# Nanobody mutants against a Weeksellaceae carrier domain-containing protein

The nanobody covered a largely helical surface of a carrier domain-containing protein from Weeksellaceae. Leucine, methionine and valine side chains formed a hydrophobic patch there, bordered by polar and charged residues of the helices and adjoining loops.

Target sequence: MSVNEFIKNFQSQLENTDTAIEPETAYSKESYWDSLTAMVIKVMIEDEYGVDIEPEQITAFKDINELYSFIVEKKQ

Starting nanobody: QLQLVESGGGLVQAGGSLRLSCTASGSTYLMGWFRQGPGKEREFVASIFIEGGRTYYADSVKGRFTISRDNAKNTLYLQMNSLKSEDTAVYYCAAVTVPPNRGRRKHWGKGTRVTVSS

Predicted complex (target, then binder):
Amino acid sequence: MSVNEFIKNFQSQLENTDTAIEPETAYSKESYWDSLTAMVIKVMIEDEYGVDIEPEQITAFKDINELYSFIVEKKQ
Amino acid sequence: QLQLVESGGGLVQAGGSLRLSCTASGSTYLMGWFRQGPGKEREFVASIFIEGGRTYYADSVKGRFTISRDNAKNTLYLQMNSLKSEDTAVYYCAAVTVPPNRGRRKHWGKGTRVTVSS
């Protein structure tokens, strides 16, 4: 389980799967981010990591690093 | 090319009920309802994933609205009960598709107007 693997899983949920995503990417401020995207990401997180997280929580994290850290903490 | 056609909007008294429909012209991954009230930004209402039927609702509509889908008719429904004046909006059907060799695509309908009078 790694942040690079999480980034790949995250990218695959976007309309453009070649969208540049890095650990410091503030995804919730990007043009692709809306409530539909948050729902798709919620389901990916539940399916891939077994973590139940609200779309509002996903949207509120600063960047990929914060989201991933939360997932890792919850998974333990 | 996916088309989304909404119907069922109208004028209803507060406390009343209304059922919206949205027919999709093809296969979808996720469908949902959004709304835009006067002078407001478009906001999420409810969604349903086509595989498995998992649903999600905005807090403001939980317990009052029910999203459902008839897979045979490719039709999405929104049953709206206990309507309030705050529910007055243009309601938009939305869908996400997964085209071959591409990421997810978002599609929007033209909307159907719901007016809740007091």

All structures and outcomes were computed, and none was measured experimentally. Residues are numbered sequentially along each chain, without an antibody numbering scheme. Each mutant was made from and compared with the current lead, initially the starting nanobody.

## A94Y

Binder Ala94, at the base of the CDR3 loop, rested against target Leu36. Its mutation to tyrosine was predicted to weaken binding. The mutant could not be placed reliably on the target, possibly because the ring needed more room than a methyl group.

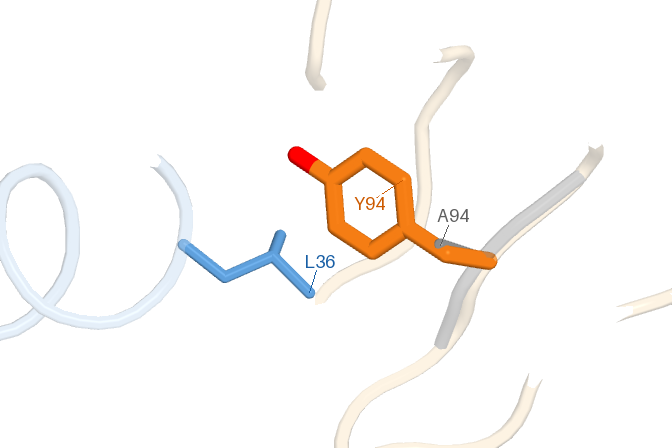
A94Y laid onto the earlier design's pose, with the old side chain in gray, the new one in orange and target Leu36 in blue. Throughout, dashed lines are the polar contacts of just the one model drawn; only those that persist from model to model count as bonds in the text.

## R105V

Valine replaced Arg105, a CDR3 residue that only grazed target Glu15. Predicted binding was essentially unchanged, and the current lead was kept. The valine packed against Glu15, suggesting that a positive charge was dispensable here.

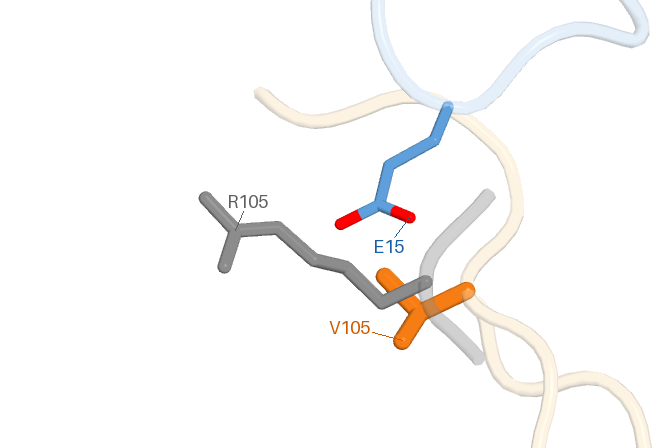
R105V beside target Glu15.

## V96F

Val96 of CDR3, in contact with target Leu36, became phenylalanine. The calculation disfavored this mutant. No dependable binding arrangement emerged, so crowding by the ring remained a tentative explanation.

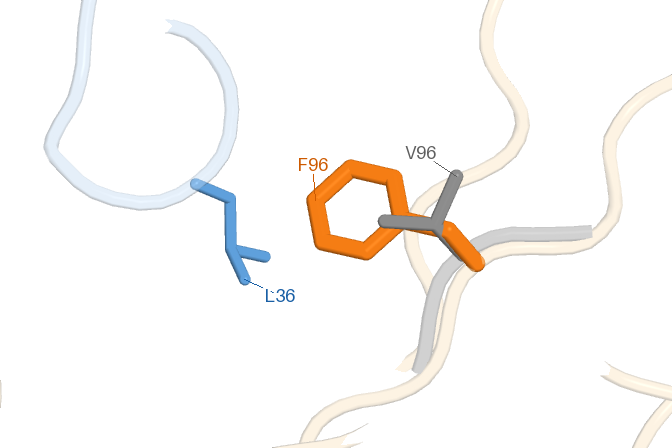
V96F superimposed on the earlier design's pose, with target Leu36.

## F49L

In CDR2, Phe49 lay against target Met39 and Val43. Mutation to leucine gave a large predicted gain in binding, and the mutant became the current lead. Leu49 retained only the Val43 contact, but binder Ser47 now met target Met39, and binder Tyr56 met target Glu46. The smaller side chain may have let its neighbors settle closer to the helix.

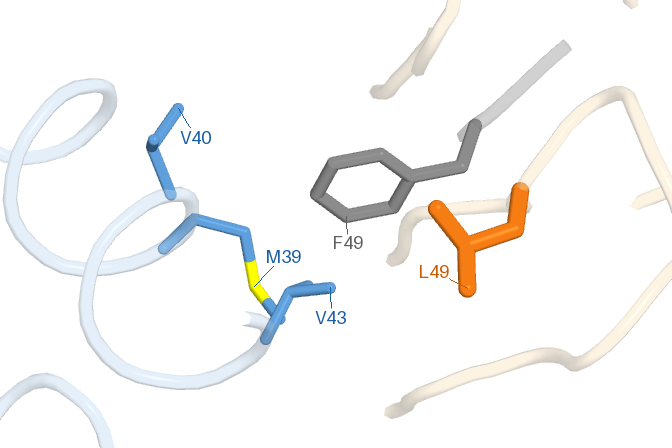
F49L with target Met39, Val40 and Val43.

## G103I

Isoleucine replaced Gly103 in CDR3, which lightly touched target Ser12, Leu14, Glu15 and Thr17. The mutant was predicted to bind more weakly. Ile103 merely brushed Glu15. Although binder Lys106 gained contacts with that residue, the losses included a backbone hydrogen bond between binder Arg104 and target Leu14, and the packing of binder Val96 on target Val40. Glycine probably permitted a loop shape that isoleucine resisted.

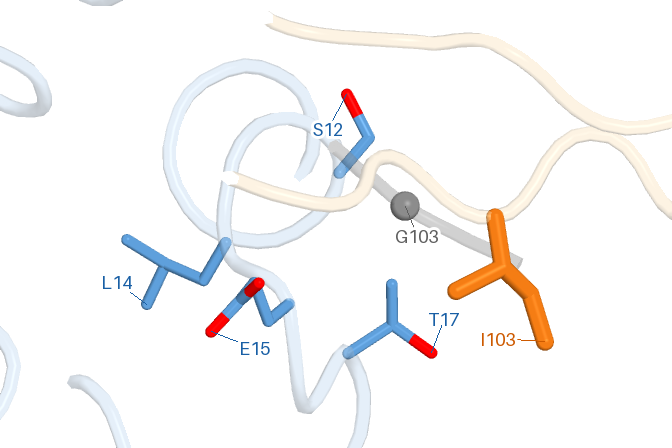
G103I with target Ser12, Leu14, Glu15 and Thr17.

## A94F

Binder Ala94, adjoining target Leu36, was changed to phenylalanine. A predicted loss of binding followed. The ring still reached Leu36, but binder Lys106 shifted its contacts and lost its hydrogen bond to the backbone of target Tyr32. As with tyrosine, the bulk seemed hard to accommodate.

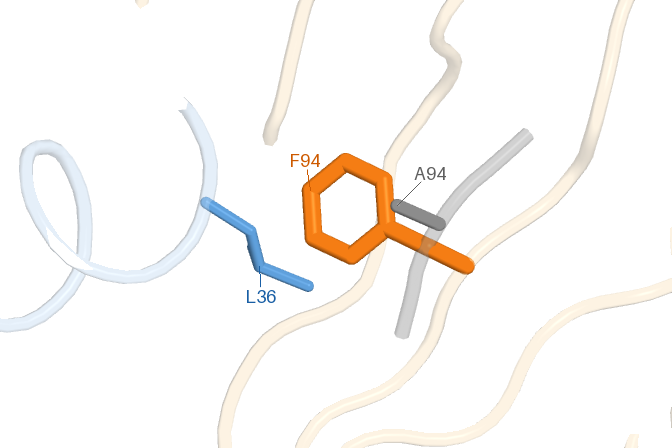
A94F beside target Leu36.

## Y29W and T97R

Tryptophan replaced Tyr29 in CDR1, which skimmed target Val43 and Asp47, while arginine replaced Thr97 in CDR3, which had no persistent target contact. The pair was predicted to strengthen binding, and both mutations joined the current lead. Trp29 lay against target Val40 and Val43, whereas Arg97 found no lasting partner. Fuller coverage of the hydrophobic patch by the indole was a plausible cause, although neither mutation was examined alone.

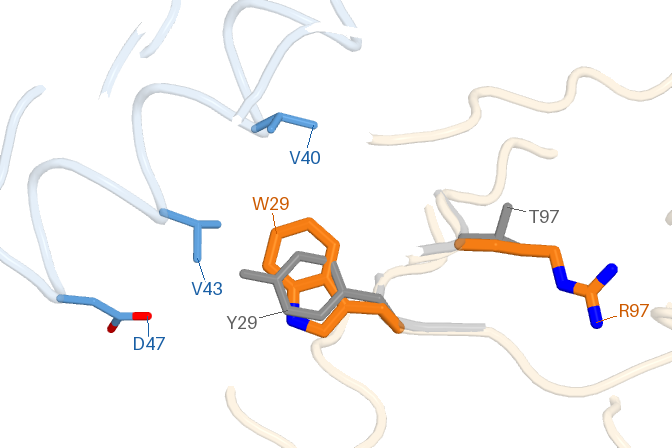
Y29W and T97R with target Val40, Val43 and Asp47.

## P99T

Pro99, a CDR3 residue without a stable target contact, became threonine. The calculation showed no clear preference, and proline was retained. Thr99 likewise stayed out of the interface, and a new backbone hydrogen bond between binder Arg104 and target Glu15 brought no evident benefit.

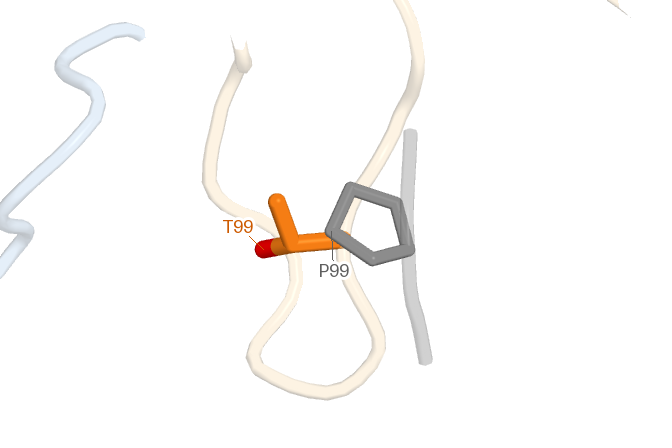
P99T, with no target residue near enough to be drawn.

## K106S

Serine replaced Lys106 in CDR3. The lysine had formed a salt bridge with target Asp34, hydrogen bonded to Thr37 and the backbones of Glu15 and Tyr32, and leaned on Glu15 and Leu36. The mutation was predicted to weaken binding. Ser106 kept only a faint contact with Leu36, apparently being too short to reach the polar partners.

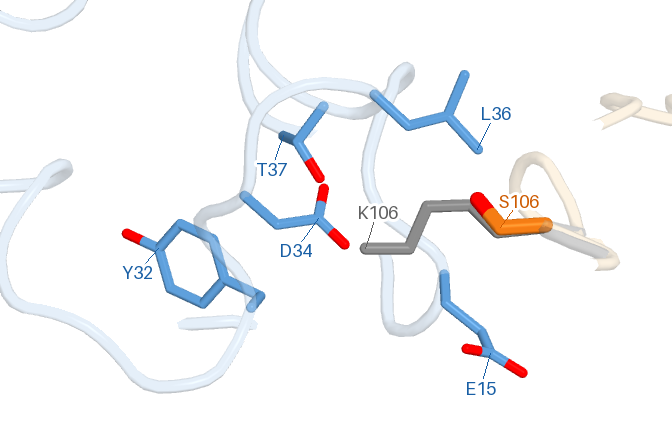
K106S with target Glu15, Tyr32, Asp34, Leu36 and Thr37.

## R104K and K106A

Binder Arg104, hydrogen bonded to target Gln13 and the Leu14 backbone, became lysine, and binder Lys106, engaged around target Asp34, became alanine. This combination was disfavored by the calculation. Lys104 held on to Gln13 and touched target Val40 but lacked the Leu14 bond, while Ala106 contacted only target Leu36. Losing the Lys106 network probably contributed, given the serine result, but the two effects were not separated.

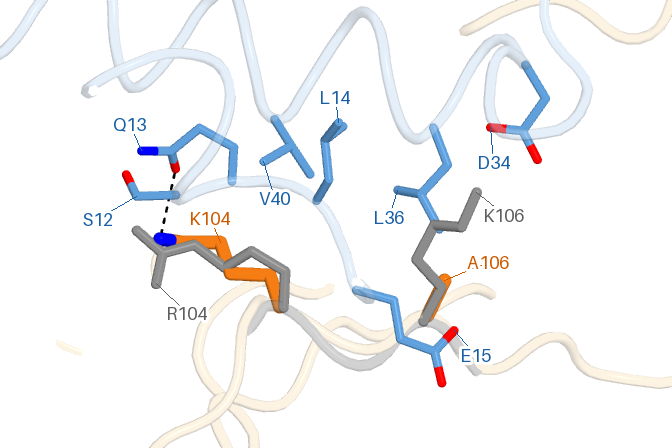
R104K and K106A with target Ser12, Gln13, Leu14, Glu15, Asp34, Leu36 and Val40.

## Y56R

Binder Tyr56, just after CDR2, lay across target Met39, Lys42, Val43 and Glu46 and hydrogen bonded to Glu46. With arginine in its place, the nanobody was predicted to bind more weakly. Arg56 gained a salt bridge to target Glu54 but gave up Val43 and Glu46 and brought a positive charge near Lys42. Repulsion and lost packing likely outweighed the new ion pair.

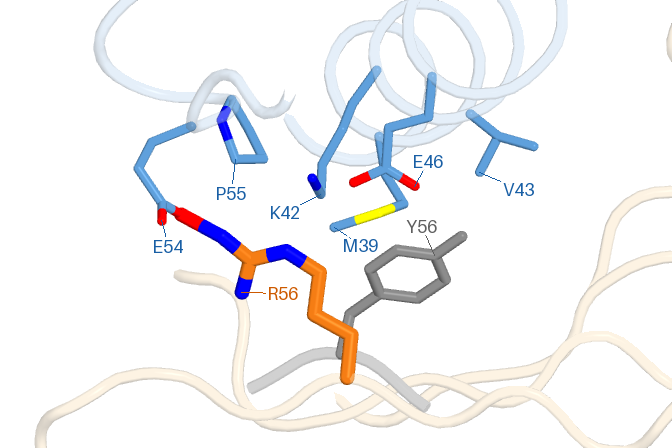
Y56R with target Met39, Lys42, Val43, Glu46, Glu54 and Pro55.

## V96L

Leucine replaced binder Val96, which by now contacted target Leu36 and Val40. The predicted loss of binding was large. Leu96 touched the same residues, but the backbone bond between binder Arg104 and target Leu14 disappeared. The longer side chain may have displaced the loop, though the contacts hardly explained the size of the effect.

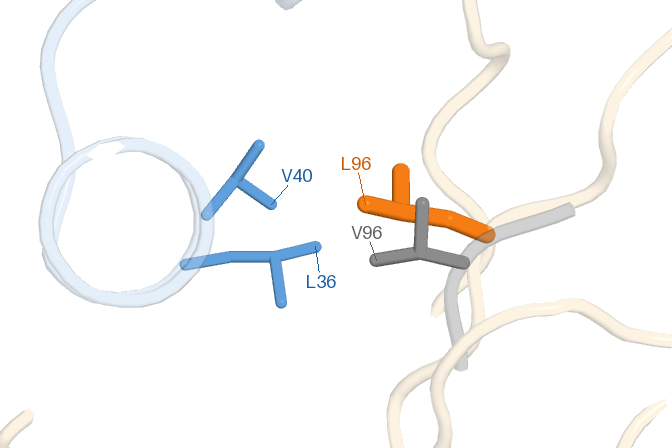
V96L with target Leu36 and Val40.

## R102G

Arg102 in CDR3, which made no sustained target contact, became glycine. This mutant was predicted to bind more tightly and became the current lead. Gly102 just reached target Thr17, and binder Arg104 gained a backbone hydrogen bond with target Glu15. Glycine may have eased the loop's approach, although the same bond had appeared with P99T without a predicted gain.

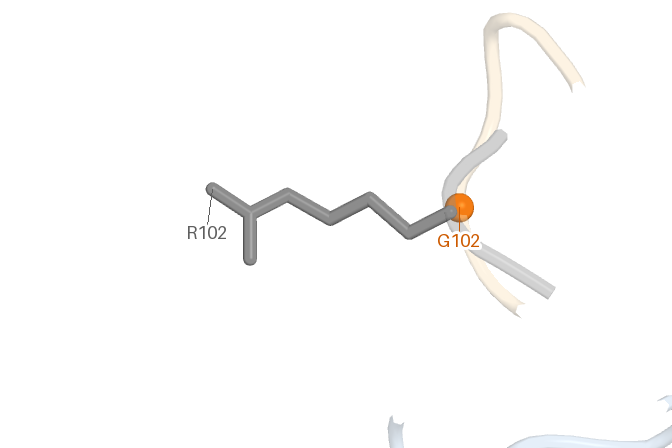
R102G, with no target residue within drawing range.

## Y56H and K106I

Histidine replaced binder Tyr56, which spanned the target helix from Met39 to Glu46, and isoleucine replaced binder Lys106, the partner of target Asp34 and nearby polar groups. Together they were predicted to weaken binding greatly. The complex could not be modelled with confidence. Disturbing both sides of the interface at once was a likely cause, with each mutation's share unknown.

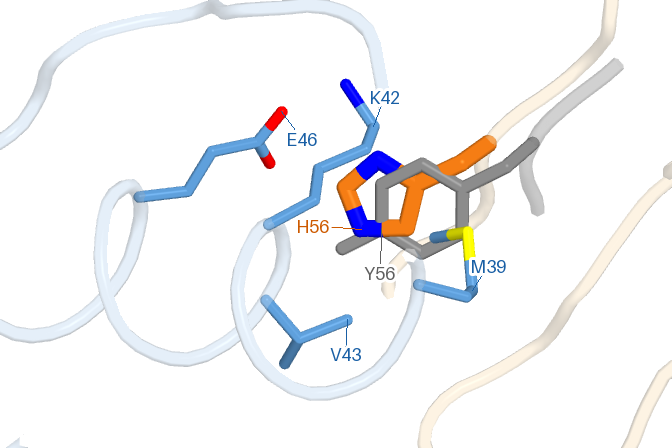
Y56H with target Met39, Lys42, Val43 and Glu46.

## I50W and R105S

Ile50 in CDR2, lacking a regular target partner, became tryptophan, and binder Arg105, in marginal contact with target Glu15, became serine. Predicted binding stayed about level, and neither mutation was adopted. Trp50 remained unengaged and Ser105 only grazed Glu15, consistent with both positions being peripheral.

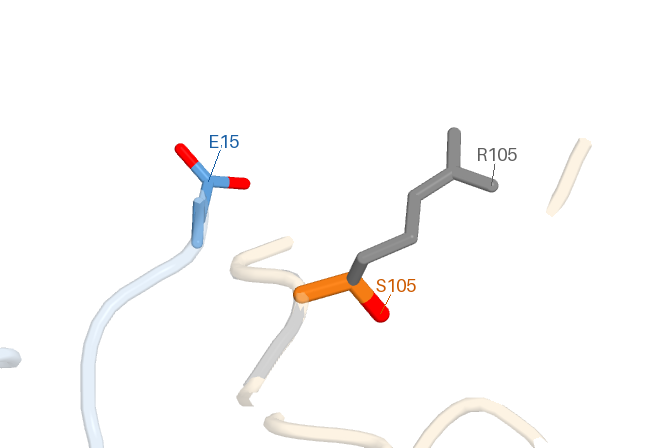
R105S beside target Glu15.

## V96Y

Binder Val96, seated against target Leu36 and Val40, was changed to tyrosine. The calculation strongly disfavored the mutant. Tyr96 hydrogen bonded to the backbone of target Gln13 and retained Val40, but both it and binder Ala94 lost Leu36. Binder Arg104 also lost its contacts with target Glu15 and Val40. As with phenylalanine and leucine, the site appeared too tight for the larger residue.

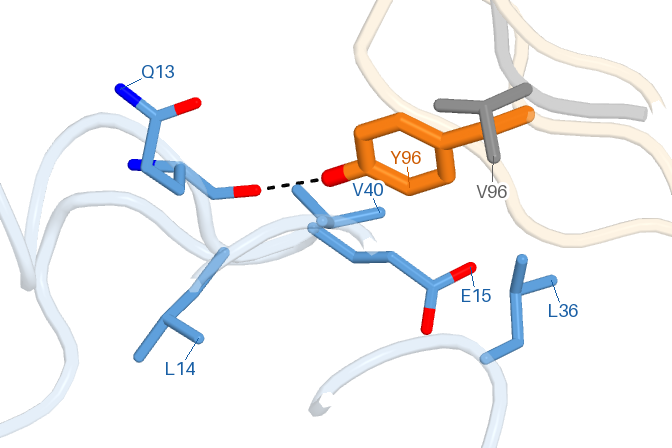
V96Y with target Gln13, Leu14, Glu15, Leu36 and Val40.

## K106S in the R102G background

Serine again replaced binder Lys106, which still engaged target Glu15, Tyr32, Asp34, Leu36 and Thr37. Weaker binding was predicted. Ser106 packed against Leu36 but made none of the polar contacts. With no contacts changing elsewhere, the loss could more readily be attributed to the lysine's own interactions.

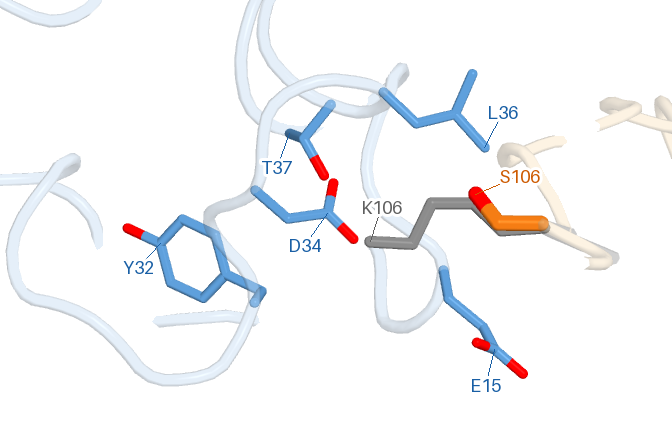
K106S alongside target Glu15, Tyr32, Asp34, Leu36 and Thr37.

## L49K and R104H

Binder Leu49, resting on target Val43, became lysine. Binder Arg104, which contacted target Gln13 and Val40 and paired with the backbones of Leu14 and Glu15, became histidine. The result was a predicted loss of binding. Lys49 kept Val43 and formed a salt bridge with target Asp47, while binder Arg54 lost its own bridge to that residue. His104 preserved most of the arginine's contacts but traded the Glu15 bond for one to the backbone of target Ser12. The new interactions thus seemed merely to replace existing ones, and either mutation could have been responsible.

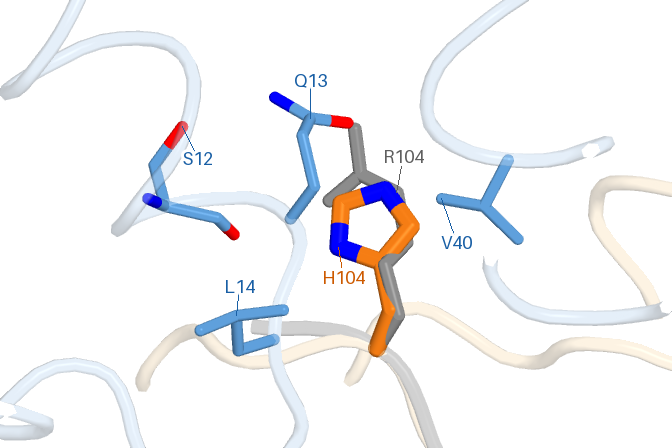
R104H with target Ser12, Gln13, Leu14 and Val40.

## L49M

Methionine replaced binder Leu49 next to target Val43. The mutation was roughly neutral in the calculation, and leucine was kept. Met49 made the same contact, suggesting that either nonaromatic, hydrophobic side chain suited the site.

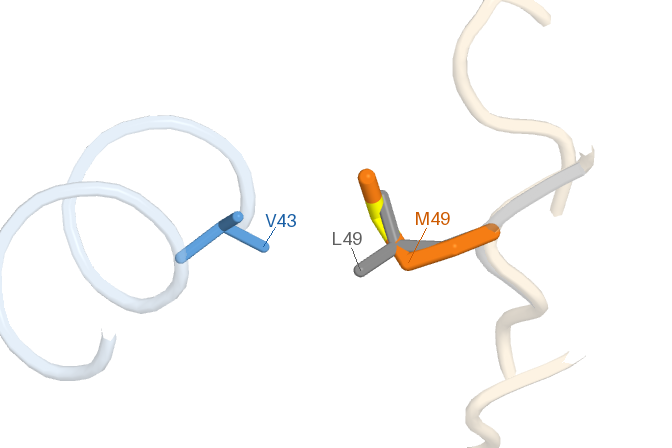
L49M beside target Val43.

## The final design and the target's preferences

The best design carried Y29W, F49L, T97R and R102G. It was predicted to bind far more tightly than the starting nanobody, and its interface was modelled with confidence.

Final nanobody: QLQLVESGGGLVQAGGSLRLSCTASGSTWLMGWFRQGPGKEREFVASILIEGGRTYYADSVKGRFTISRDNAKNTLYLQMNSLKSEDTAVYYCAAVRVPPNGGRRKHWGKGTRVTVSS

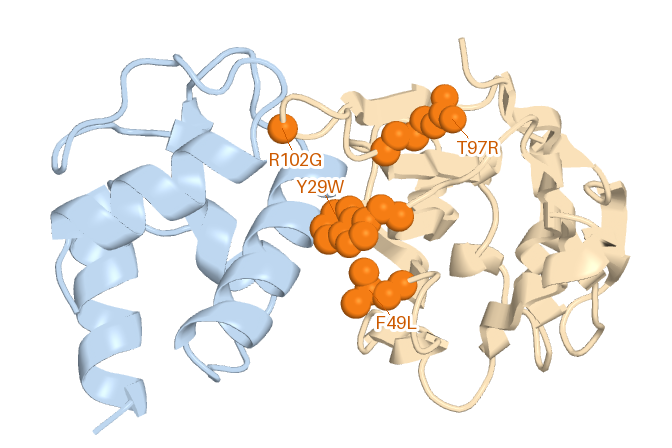
The final complex, with the target in pale blue, the binder in pale orange and side chains that differ from the start as orange spheres.

The predictions favored a close, uncrowded fit over the hydrophobic patch. Target Leu36 was surrounded by binder Phe34, Ala94, Val96 and Trp108, with alanine at 94 and valine at 96 preferred to every larger residue tried. Near target Val43, binder position 49 was better served by leucine or methionine than by phenylalanine. Binder Trp29, favored together with Arg97, covered target Val40 and Val43.

Around that patch, the predictions favored tyrosine at binder position 56, lying along the helix and bonding to target Glu46, and lysine at 106, reaching target Asp34, Thr37 and nearby backbone. Binder Arg104, never varied alone, held the target segment from Gln13 to Glu15, with glycines preferred just before it at 102 and 103. Binder positions 50, 99 and 105 tolerated the mutations tried. The changes to avoid, according to the calculations, were added bulk at binder positions 94, 96 and 103, arginine at 56 beside target Lys42, and removal of the lysine at 106.